Designing a minibinder against actinorhodin polyketide synthase

The binder covers a mostly helical surface on actinorhodin polyketide synthase from Streptomyces, where exposed hydrophobic and aromatic side chains lie among polar and charged ones.

Target sequence, which may be one domain of the protein: MNEFSLDRLKQLLQECGEQDESVDIDLSGNIDDVAFDDLGIDSLALFNIFVMIEREYSVGLSYDVGIEAETPSQLVQVVGRAIAAAAHGKP

Starting sequence of the 90-residue binder: GLSKKAKRLIKIAQTLLRYLKRFLERTDDDEEIEEIEEHIDIIEDFIEALESNGFEDFEDEDEDEDESDEIMRVMFQAIKEALSILLSLQ

Co-folded model of the target and the binder:
């Protein structure tokens, strides 16, 4: 399956935290509606996640859509819409 | 004051600038230096425009931040390009 899921997002967040031990990310428990800021994910780390998703799924994320995602569930919805749009014959 | 969207974008840009400048302190490669300095200049100019004068020309709050959004859209692309370059050099 090529869908972007909350599980995949958690994997990307874990990879980000493991690459930089100064980032204290706690992904245990229900994080779906916890703001990224409250998870200890800084703004550049989150932006890097956007870039990783764009490369992995060959999608373009617009500024308005990417910045408005404040929680993991919101980001999954945003990315899922972008992937679906790309699958419908993006030029 | 700055909008929430602008504040988030500036924080992203400031964090990226910190990493770019740290890379410059550790590299001796002239081509890498020139490329990174170009991106730093571009990003610093956008931050300055938003923090200093970008909003004086957009003081009409009734415009619902339309002009600010266009500046931020272009800034977003500049950040993406600079981050991509930084990651490729590491």
């Amino acid at each position: 399956m090529n869908e972007f899921s909350l599980d995949r997002l958690k994997q990307l967040l874990q990879e980000c935290g493991e690459q930089d031990e100064s980032v204290d990310i706690d992904l245990s428990g229900n994080i779906d509606d916890v703001a990224f800021d409250d998870l200890g994910i800084d703004s550049l780390a989150l932006f890097n996640i956007f870039v990783m998703i764009e490369r992995e799924y060959s999608v373009g994320l617009s500024y308005d859509v990417g910045i408005e995602a404040e929680t993991p569930s919101q980001l999954v919805q945003v990315v899922g819409r972008a992937i679906a749009a790309a699958a419908h014959g993006k030029p | 004051g700055l909008s929430k969207k602008a504040k988030r974008l500036i924080k992203i840009a400031q964090t990226l600038l910190r990493y770019l400048k740290r890379f410059l302190e550790r590299t001796d490669d002239d081509e890498e230096i020139e490329e990174i300095e170009e991106h730093i200049d571009i990003i610093e100019d956008f931050i300055e425009a938003l923090e200093s004068n970008g909003f004086e020309d957009f003081e009409d709050e009734d415009e619902d931040e339309d002009e600010s959004d266009e500046i931020m859209r272009v800034m977003f692309q500049a950040i993406k390009e600079a981050l991509s370059i930084l990651l490729s050099l590491q």

All structures here are computed, and every statement about binding is a prediction drawn from a modelled interface rather than a measurement.

Target residues are always marked as such; all other residues, and all substitutions, belong to the binder. At the start, helix 1 places R8 against target I67 and E70, L9 against target Y63, I12 against target S43 and F47, and T15, L16 and Y19 around target L44. In helix 3, M72 and F76 meet target Y63, while F76, I79, K80 and L83 surround target F47. Each trial alters the template, meaning the best design so far, and is compared with it.

Trial 1. Q: Do D28R, I36L and D69L strengthen binding to the target? A: No, predicted binding gets weaker. D28 in a loop, I36 in helix 2 and D69 in helix 3 have no steady hold on the target, and the variant cannot be placed reliably, so contacts do not explain the loss. The starting design remains the template.

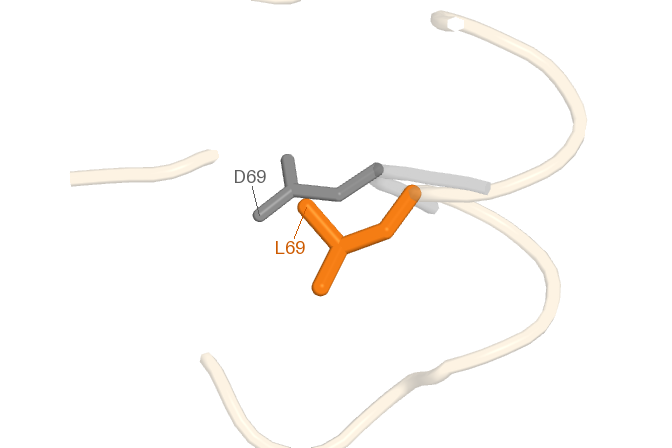
D69L is shown with no target residue near enough to draw; in close-ups, old side chains are gray, new ones orange and target residues blue. Here and below, any dashes link polar atoms that lie close in one sampled model; the discussion ignores those that don't recur across predictions.

Trial 2. Q: If I79Y and K80Y were the only differences from the template, would binding remain the same? A: No, it is predicted to fall sharply. Both original helix 3 residues rest on target F47, and K80 forms a salt bridge with target E54. The variant's position is uncertain, but tyrosine removes the positive charge, and two added rings may crowd the site.

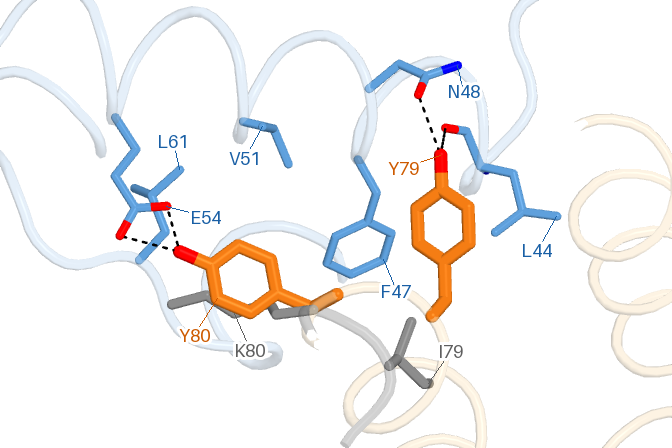
K80Y and I79Y are shown with target L44, F47, N48, V51, E54 and L61.

Trial 3. Q: Are K5L, I12R, F76L and L87V bad news for binding? A: Yes, predicted binding suffers badly, and no dependable complex emerges. K5 and L87 only graze the target, whereas I12 and F76 both press against target F47. A long, charged arginine at 12 or the missing ring at 76 could be responsible, though neither is tested alone.

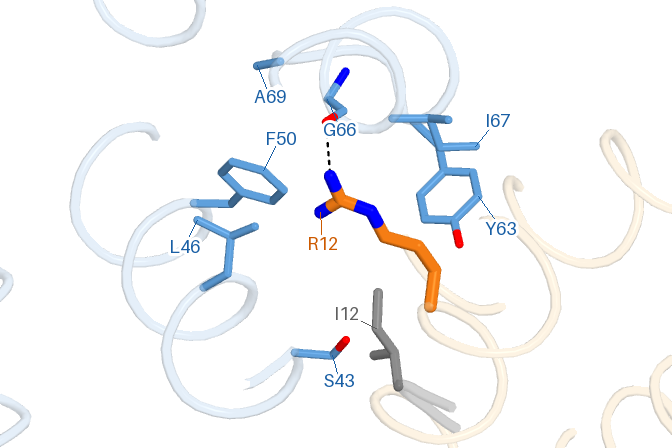
I12R is shown with target S43, L46, F50, Y63 and I67.

Trial 4. Q: What verdict would you give K5S, L9V, T15D and L16I? A: Unfavourable; predicted binding goes down. In the template, L9 touches target Y63, and T15 and L16 touch target L44. The new contacts are unresolved, but valine may reach less far, and aspartate is probably a poor neighbour for a leucine.

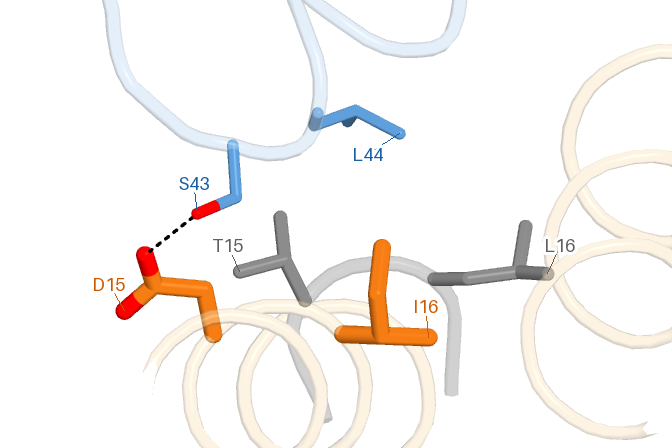
T15D and L16I are shown with target S43 and L44.

Trial 5. Q: Do L16R and S84D strengthen binding? A: No, modelled binding gets much weaker. L16 lies against target L44, while S84 in helix 3 just brushes target R55. The variant finds no convincing placement. Aspartate could in principle pair with that arginine, so a charge in the hydrophobic contact at 16 seems the likelier problem.

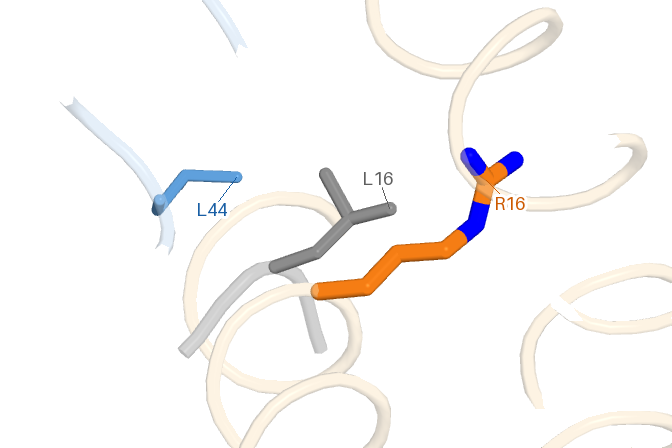
L16R is shown with target L44, with the variant laid onto the template's pose.

Trial 6. Q: If only K5N, I12T and M72L were introduced, would binding remain the same? A: No, it is predicted to increase. K5 skims target Y63 and D64, whereas N5 settles on target I67. T12 keeps isoleucine's contacts with target S43 and F47, adds target L44 and hydrogen-bonds to target S43. L72, like methionine, meets target Y63. Elsewhere, L9 reaches target F47 and R73 forms a salt bridge with target D64. Threonine's methyl and hydroxyl plausibly suit this partly polar spot, but the credit is shared. This variant becomes the template.

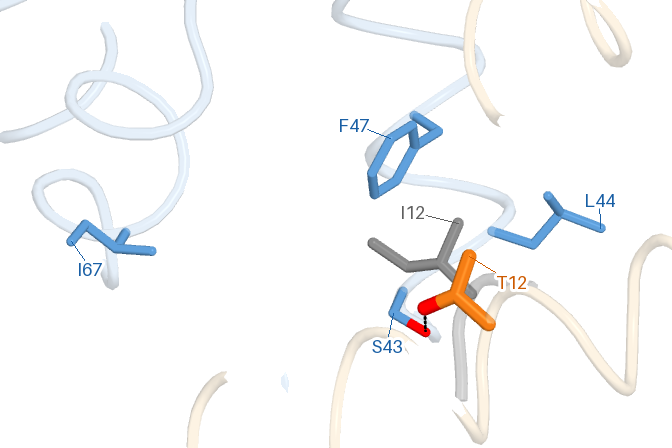
I12T is shown with target S43, L44, F47 and I67.

Trial 7. Q: Do T12M and I79F spell trouble for binding? A: Yes, predicted binding drops steeply. T12 and I79 contact target F47 from different helices, and both replacements are larger. Crowding is a reasonable guess, although the variant's arrangement is too uncertain to confirm it.

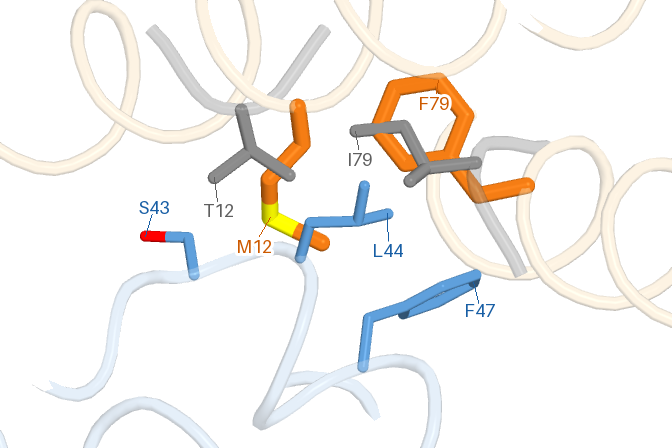
T12M and I79F are shown with target S43, L44 and F47.

Trial 8. Q: What is your verdict on R73M, F76I and L87T? A: Strongly unfavourable; computed binding goes far down, leaving no trustworthy pose. In the template, R73 pairs with target D64, F76 nestles among target F47, F50, S62 and Y63, and L87 hardly reaches target N48. Methionine cannot form the salt bridge, and isoleucine probably fills the aromatic pocket less well.

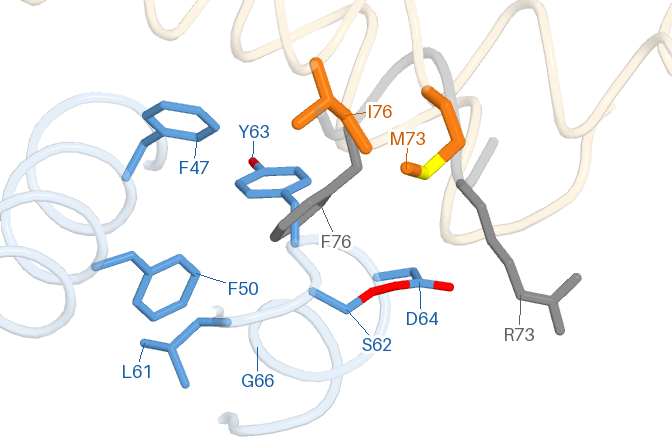
F76I and R73M are shown with target F47, F50, S62, Y63 and D64.

Trial 9. Q: Do K4Y and T12Q tighten binding? A: No, predicted binding gets far weaker. K4, early in helix 1, forms a salt bridge with target E70 that tyrosine cannot make. Glutamine may also be too long for threonine's place beside target S43, L44 and F47. Without a reliable complex, both explanations stay open.

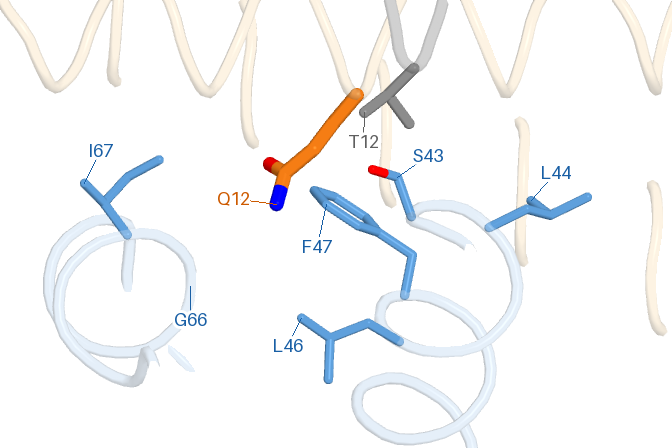
T12Q is shown with target S43, L44, L46, F47 and I67.

Trial 10. Q: With T12L, Y19K, S84F and L87S as the only differences, would binding remain the same? A: No, a large decrease is expected, and the new contacts cannot be determined. The substitutions remove the hydroxyls that link T12 to target S43 and S84 to target R55, along with the Y19 ring that covers target L44. Any of these losses might contribute.

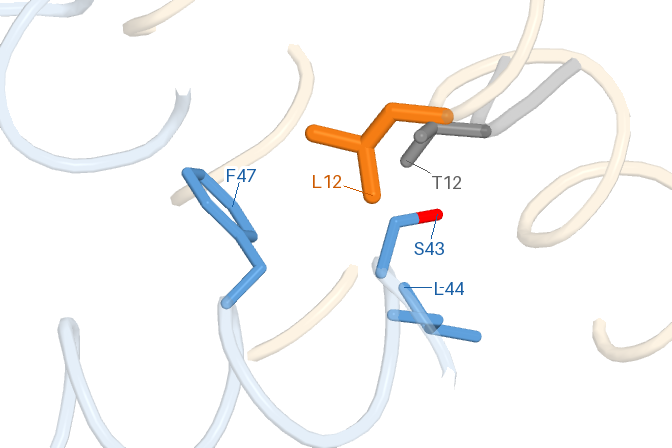
T12L is shown with target S43, L44 and F47.

Trial 11. Q: Are T15L, Y19I, L72V and L87H bad news for binding? A: Yes, modelled binding suffers greatly. In the template, T15 and Y19 flank target L44, L72 meets target Y63, and L87 grazes target N48. The variant has no clear placement. Its first three replacements are hydrophobic, which hints that shape and reach matter too, though histidine could also be at fault.

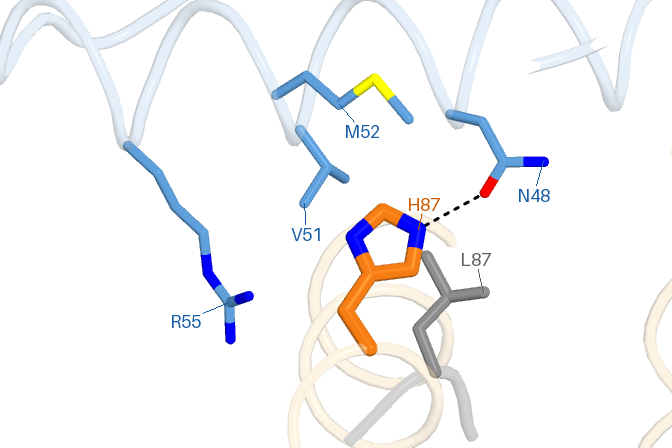
L87H is shown with target N48, V51, M52 and R55.

Trial 12. Q: How would you judge T15W, L16V and F76I? A: Very unfavourable; predicted binding falls a long way, and the pose is in doubt. Bulky tryptophan and short valine reshape the side that holds target L44, while position 76 again loses the ring that sits among target F47, F50 and Y63. Packing may suffer on both helices.

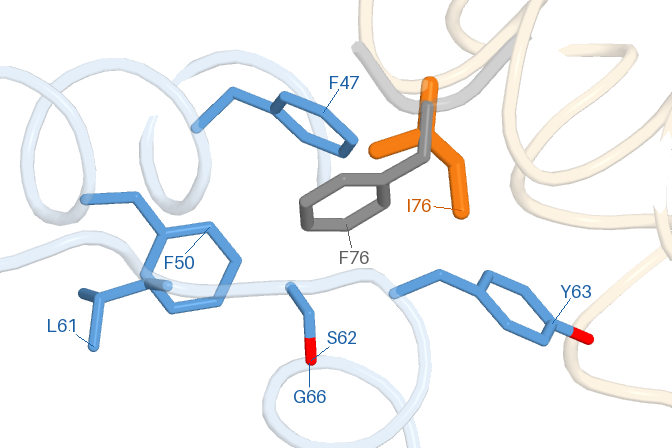
F76I is shown with target F47, F50, S62 and Y63, with the variant laid onto the template's pose.

Trial 13. Q: Do L87T and S88D strengthen binding? A: Yes, they strengthen predicted binding. Near the end of helix 3, T87 only brushes target N48, as leucine does. S88 has no steady partner, but D88 forms a salt bridge with target R55. That pairing is the likeliest source of the gain, which comes even though N5 leaves target I67. Both substitutions enter the template.

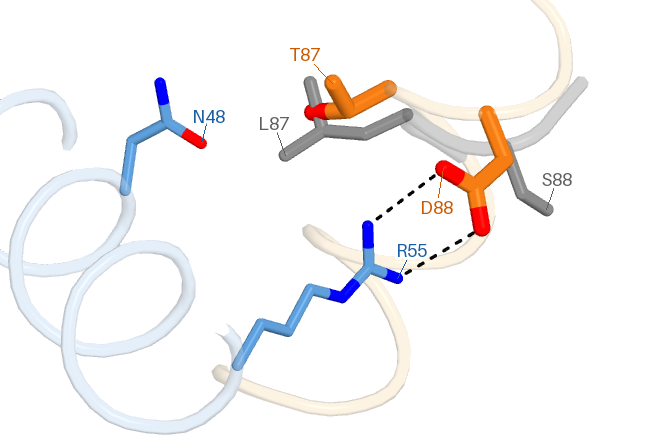
L87T and S88D are shown with target N48 and R55.

Trial 14. Q: If R8E, L9M, D64A and T87M were the only differences, would binding remain the same? A: No, it is computed to increase. Where threonine scarcely meets target N48, M87 lies across target N48, V51 and M52, suggesting that a long, flexible side chain suits this patch. S84 gains a backbone hydrogen bond with target R55, and M9 keeps leucine's contacts with target F47 and Y63. E8 gives up arginine's salt bridge to target E70 and only skims target S43, while binder position 64 still has no steady contact. All four are carried forward, their separate effects unknown.

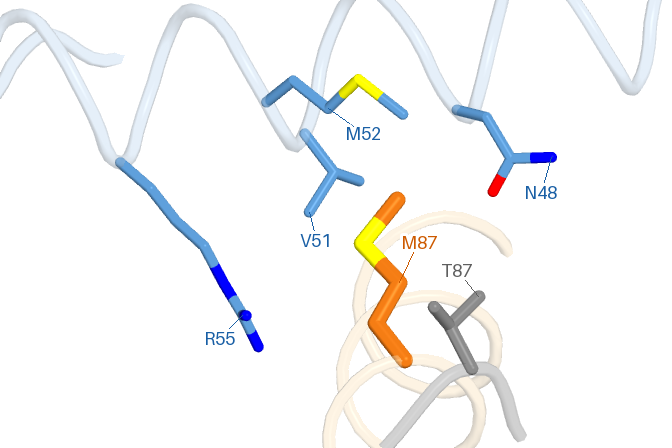
T87M is shown with target N48, V51, M52 and R55.

Trial 15. Q: Are E25R and D69L bad news for binding? A: No, good news: predicted binding rises. Position 25 in helix 1 has no steady contact either way. Unlike aspartate, L69 rests on target Y63, plausibly extending the hydrophobic cover of that ring. R73 stops packing against target D64 but keeps the salt bridge. D69L also appears in trial 1, so its companions or the earlier template may explain that loss. Both substitutions join the template.

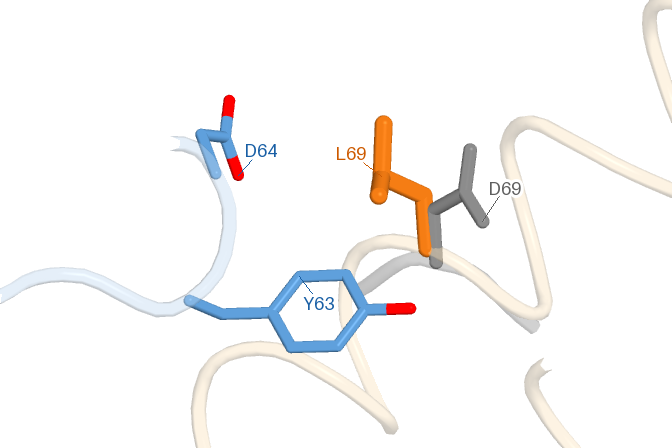
D69L is shown with target Y63 and D64.

Trial 16. Q: What verdict would you give L16M and K80A? A: Strongly unfavourable; expected binding plunges, with no credible complex. L16 contacts target L44. K80 runs along target F47 and V51, forms a salt bridge with target E54 and hydrogen-bonds to the backbone of target L61. Alanine has neither the length nor the charge for this, making it the main suspect, though L16M may contribute.

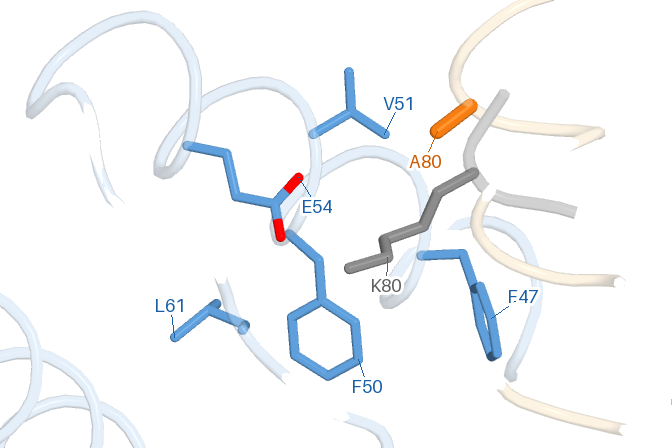
K80A is shown with target F47, V51, E54 and L61, with the variant laid onto the template's pose.

Trial 17. Q: Do K11R, T15Q and D45N strengthen binding? A: No, predicted binding stays about the same. Positions 11 in helix 1 and 45 in helix 2 make no lasting contact before or after. Q15 retains the contact with target L44 and adds a hydrogen bond to target D42, but T12 loses its bond to target S43, so the two effects may cancel. The template is unchanged.

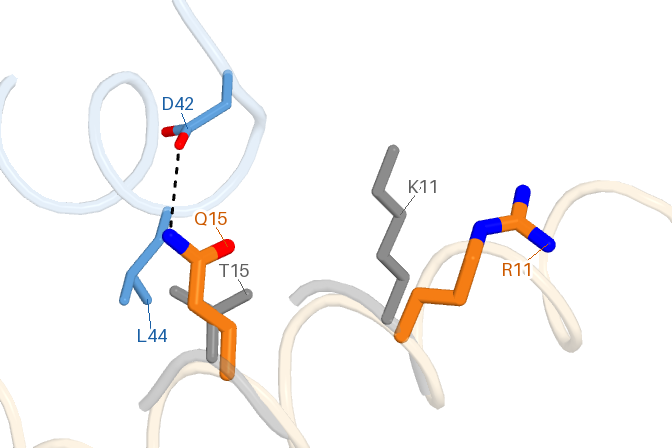
T15Q and K11R are shown with target D42 and L44.

Trial 18. Q: If L72M and F76I were the only differences, would binding remain the same? A: No, it is predicted to decrease greatly. M72 loses leucine's contact with target Y63. I76 still touches target F47 and Y63 but no longer reaches target F50 or S62. M9 and R73 also come away from target Y63, and T12 loses its hydrogen bond, suggesting that poorer packing here loosens the wider interface.

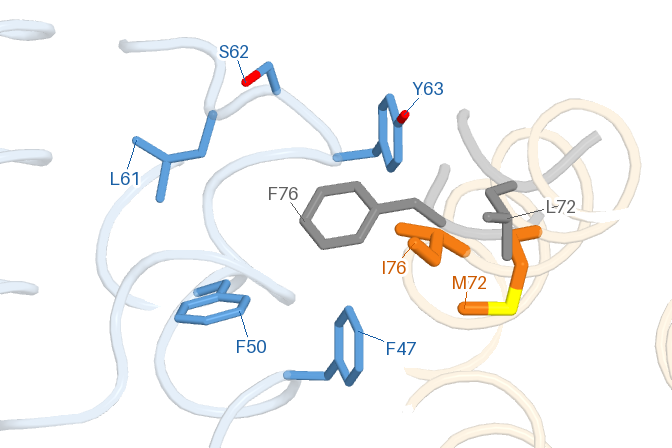
F76I and L72M are shown with target F47, F50, L61, S62 and Y63.

Trial 19. Q: Do T12S, Y19V, L83T and M87I spell trouble for binding? A: Yes, modelled binding suffers severely. S12 trades threonine's partners for target Y63 and I67, and V19 touches target S43 and F47 as well as target L44. T83 exchanges target L44 for target V51, and I87 falls short of target M52. Since M9 also leaves target F47, and T15 and L16 leave target L44, the smaller side chains appear to let helix 1 slip.

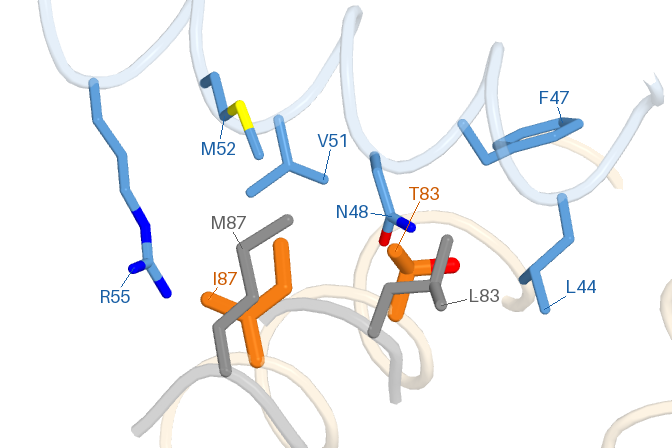
L83T and M87I are shown with target L44, F47, N48, V51 and M52.

The best design is the template made in trial 15, which accumulates the substitutions of trials 6, 13, 14 and 15. Its interface is modelled with confidence, and it is predicted to bind far better than the starting design.

Final sequence: GLSKNAKEMIKTAQTLLRYLKRFLRRTDDDEEIEEIEEHIDIIEDFIEALESNGFEDFEDEDEAEDESLEILRVMFQAIKEALSILMDLQ

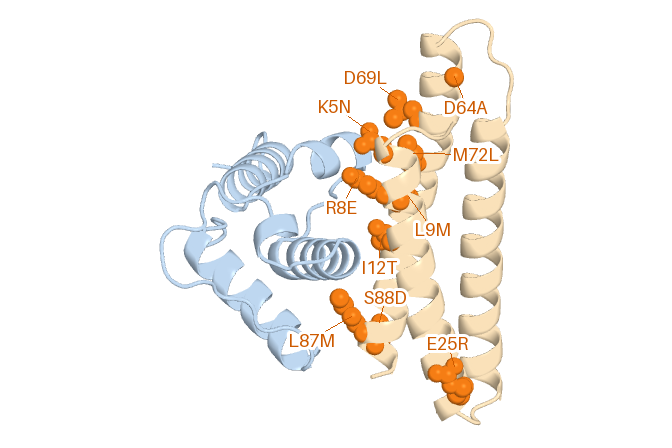
The whole final complex is shown with the target pale blue, the binder pale orange and side chains that differ from the start as orange spheres.

The predictions favour a binder whose helices 1 and 3 fit closely around target L44, F47 and Y63. At the centre, they favour an aromatic F76, aliphatic I79 and L83, and a lysine at 80 that both packs and pairs with target E54. M9, L69, L72 and R73 cover target Y63, while T15, L16 and Y19 cover target L44. Position 12 appears to suit a compact threonine. Toward the edges, the favoured features are a long hydrophobic M87, a hydrogen-bonding S84 and complementary charges: R73 for target D64 and D88 for target R55.

The predictions argue against long side chains at 12, charges beside target L44, aromatic rings at 79, losing the ring at 76 or the lysine at 80, and shrinking several interface residues at once. Because every trial combines substitutions, each of these preferences is an inference from how groups of changes fare.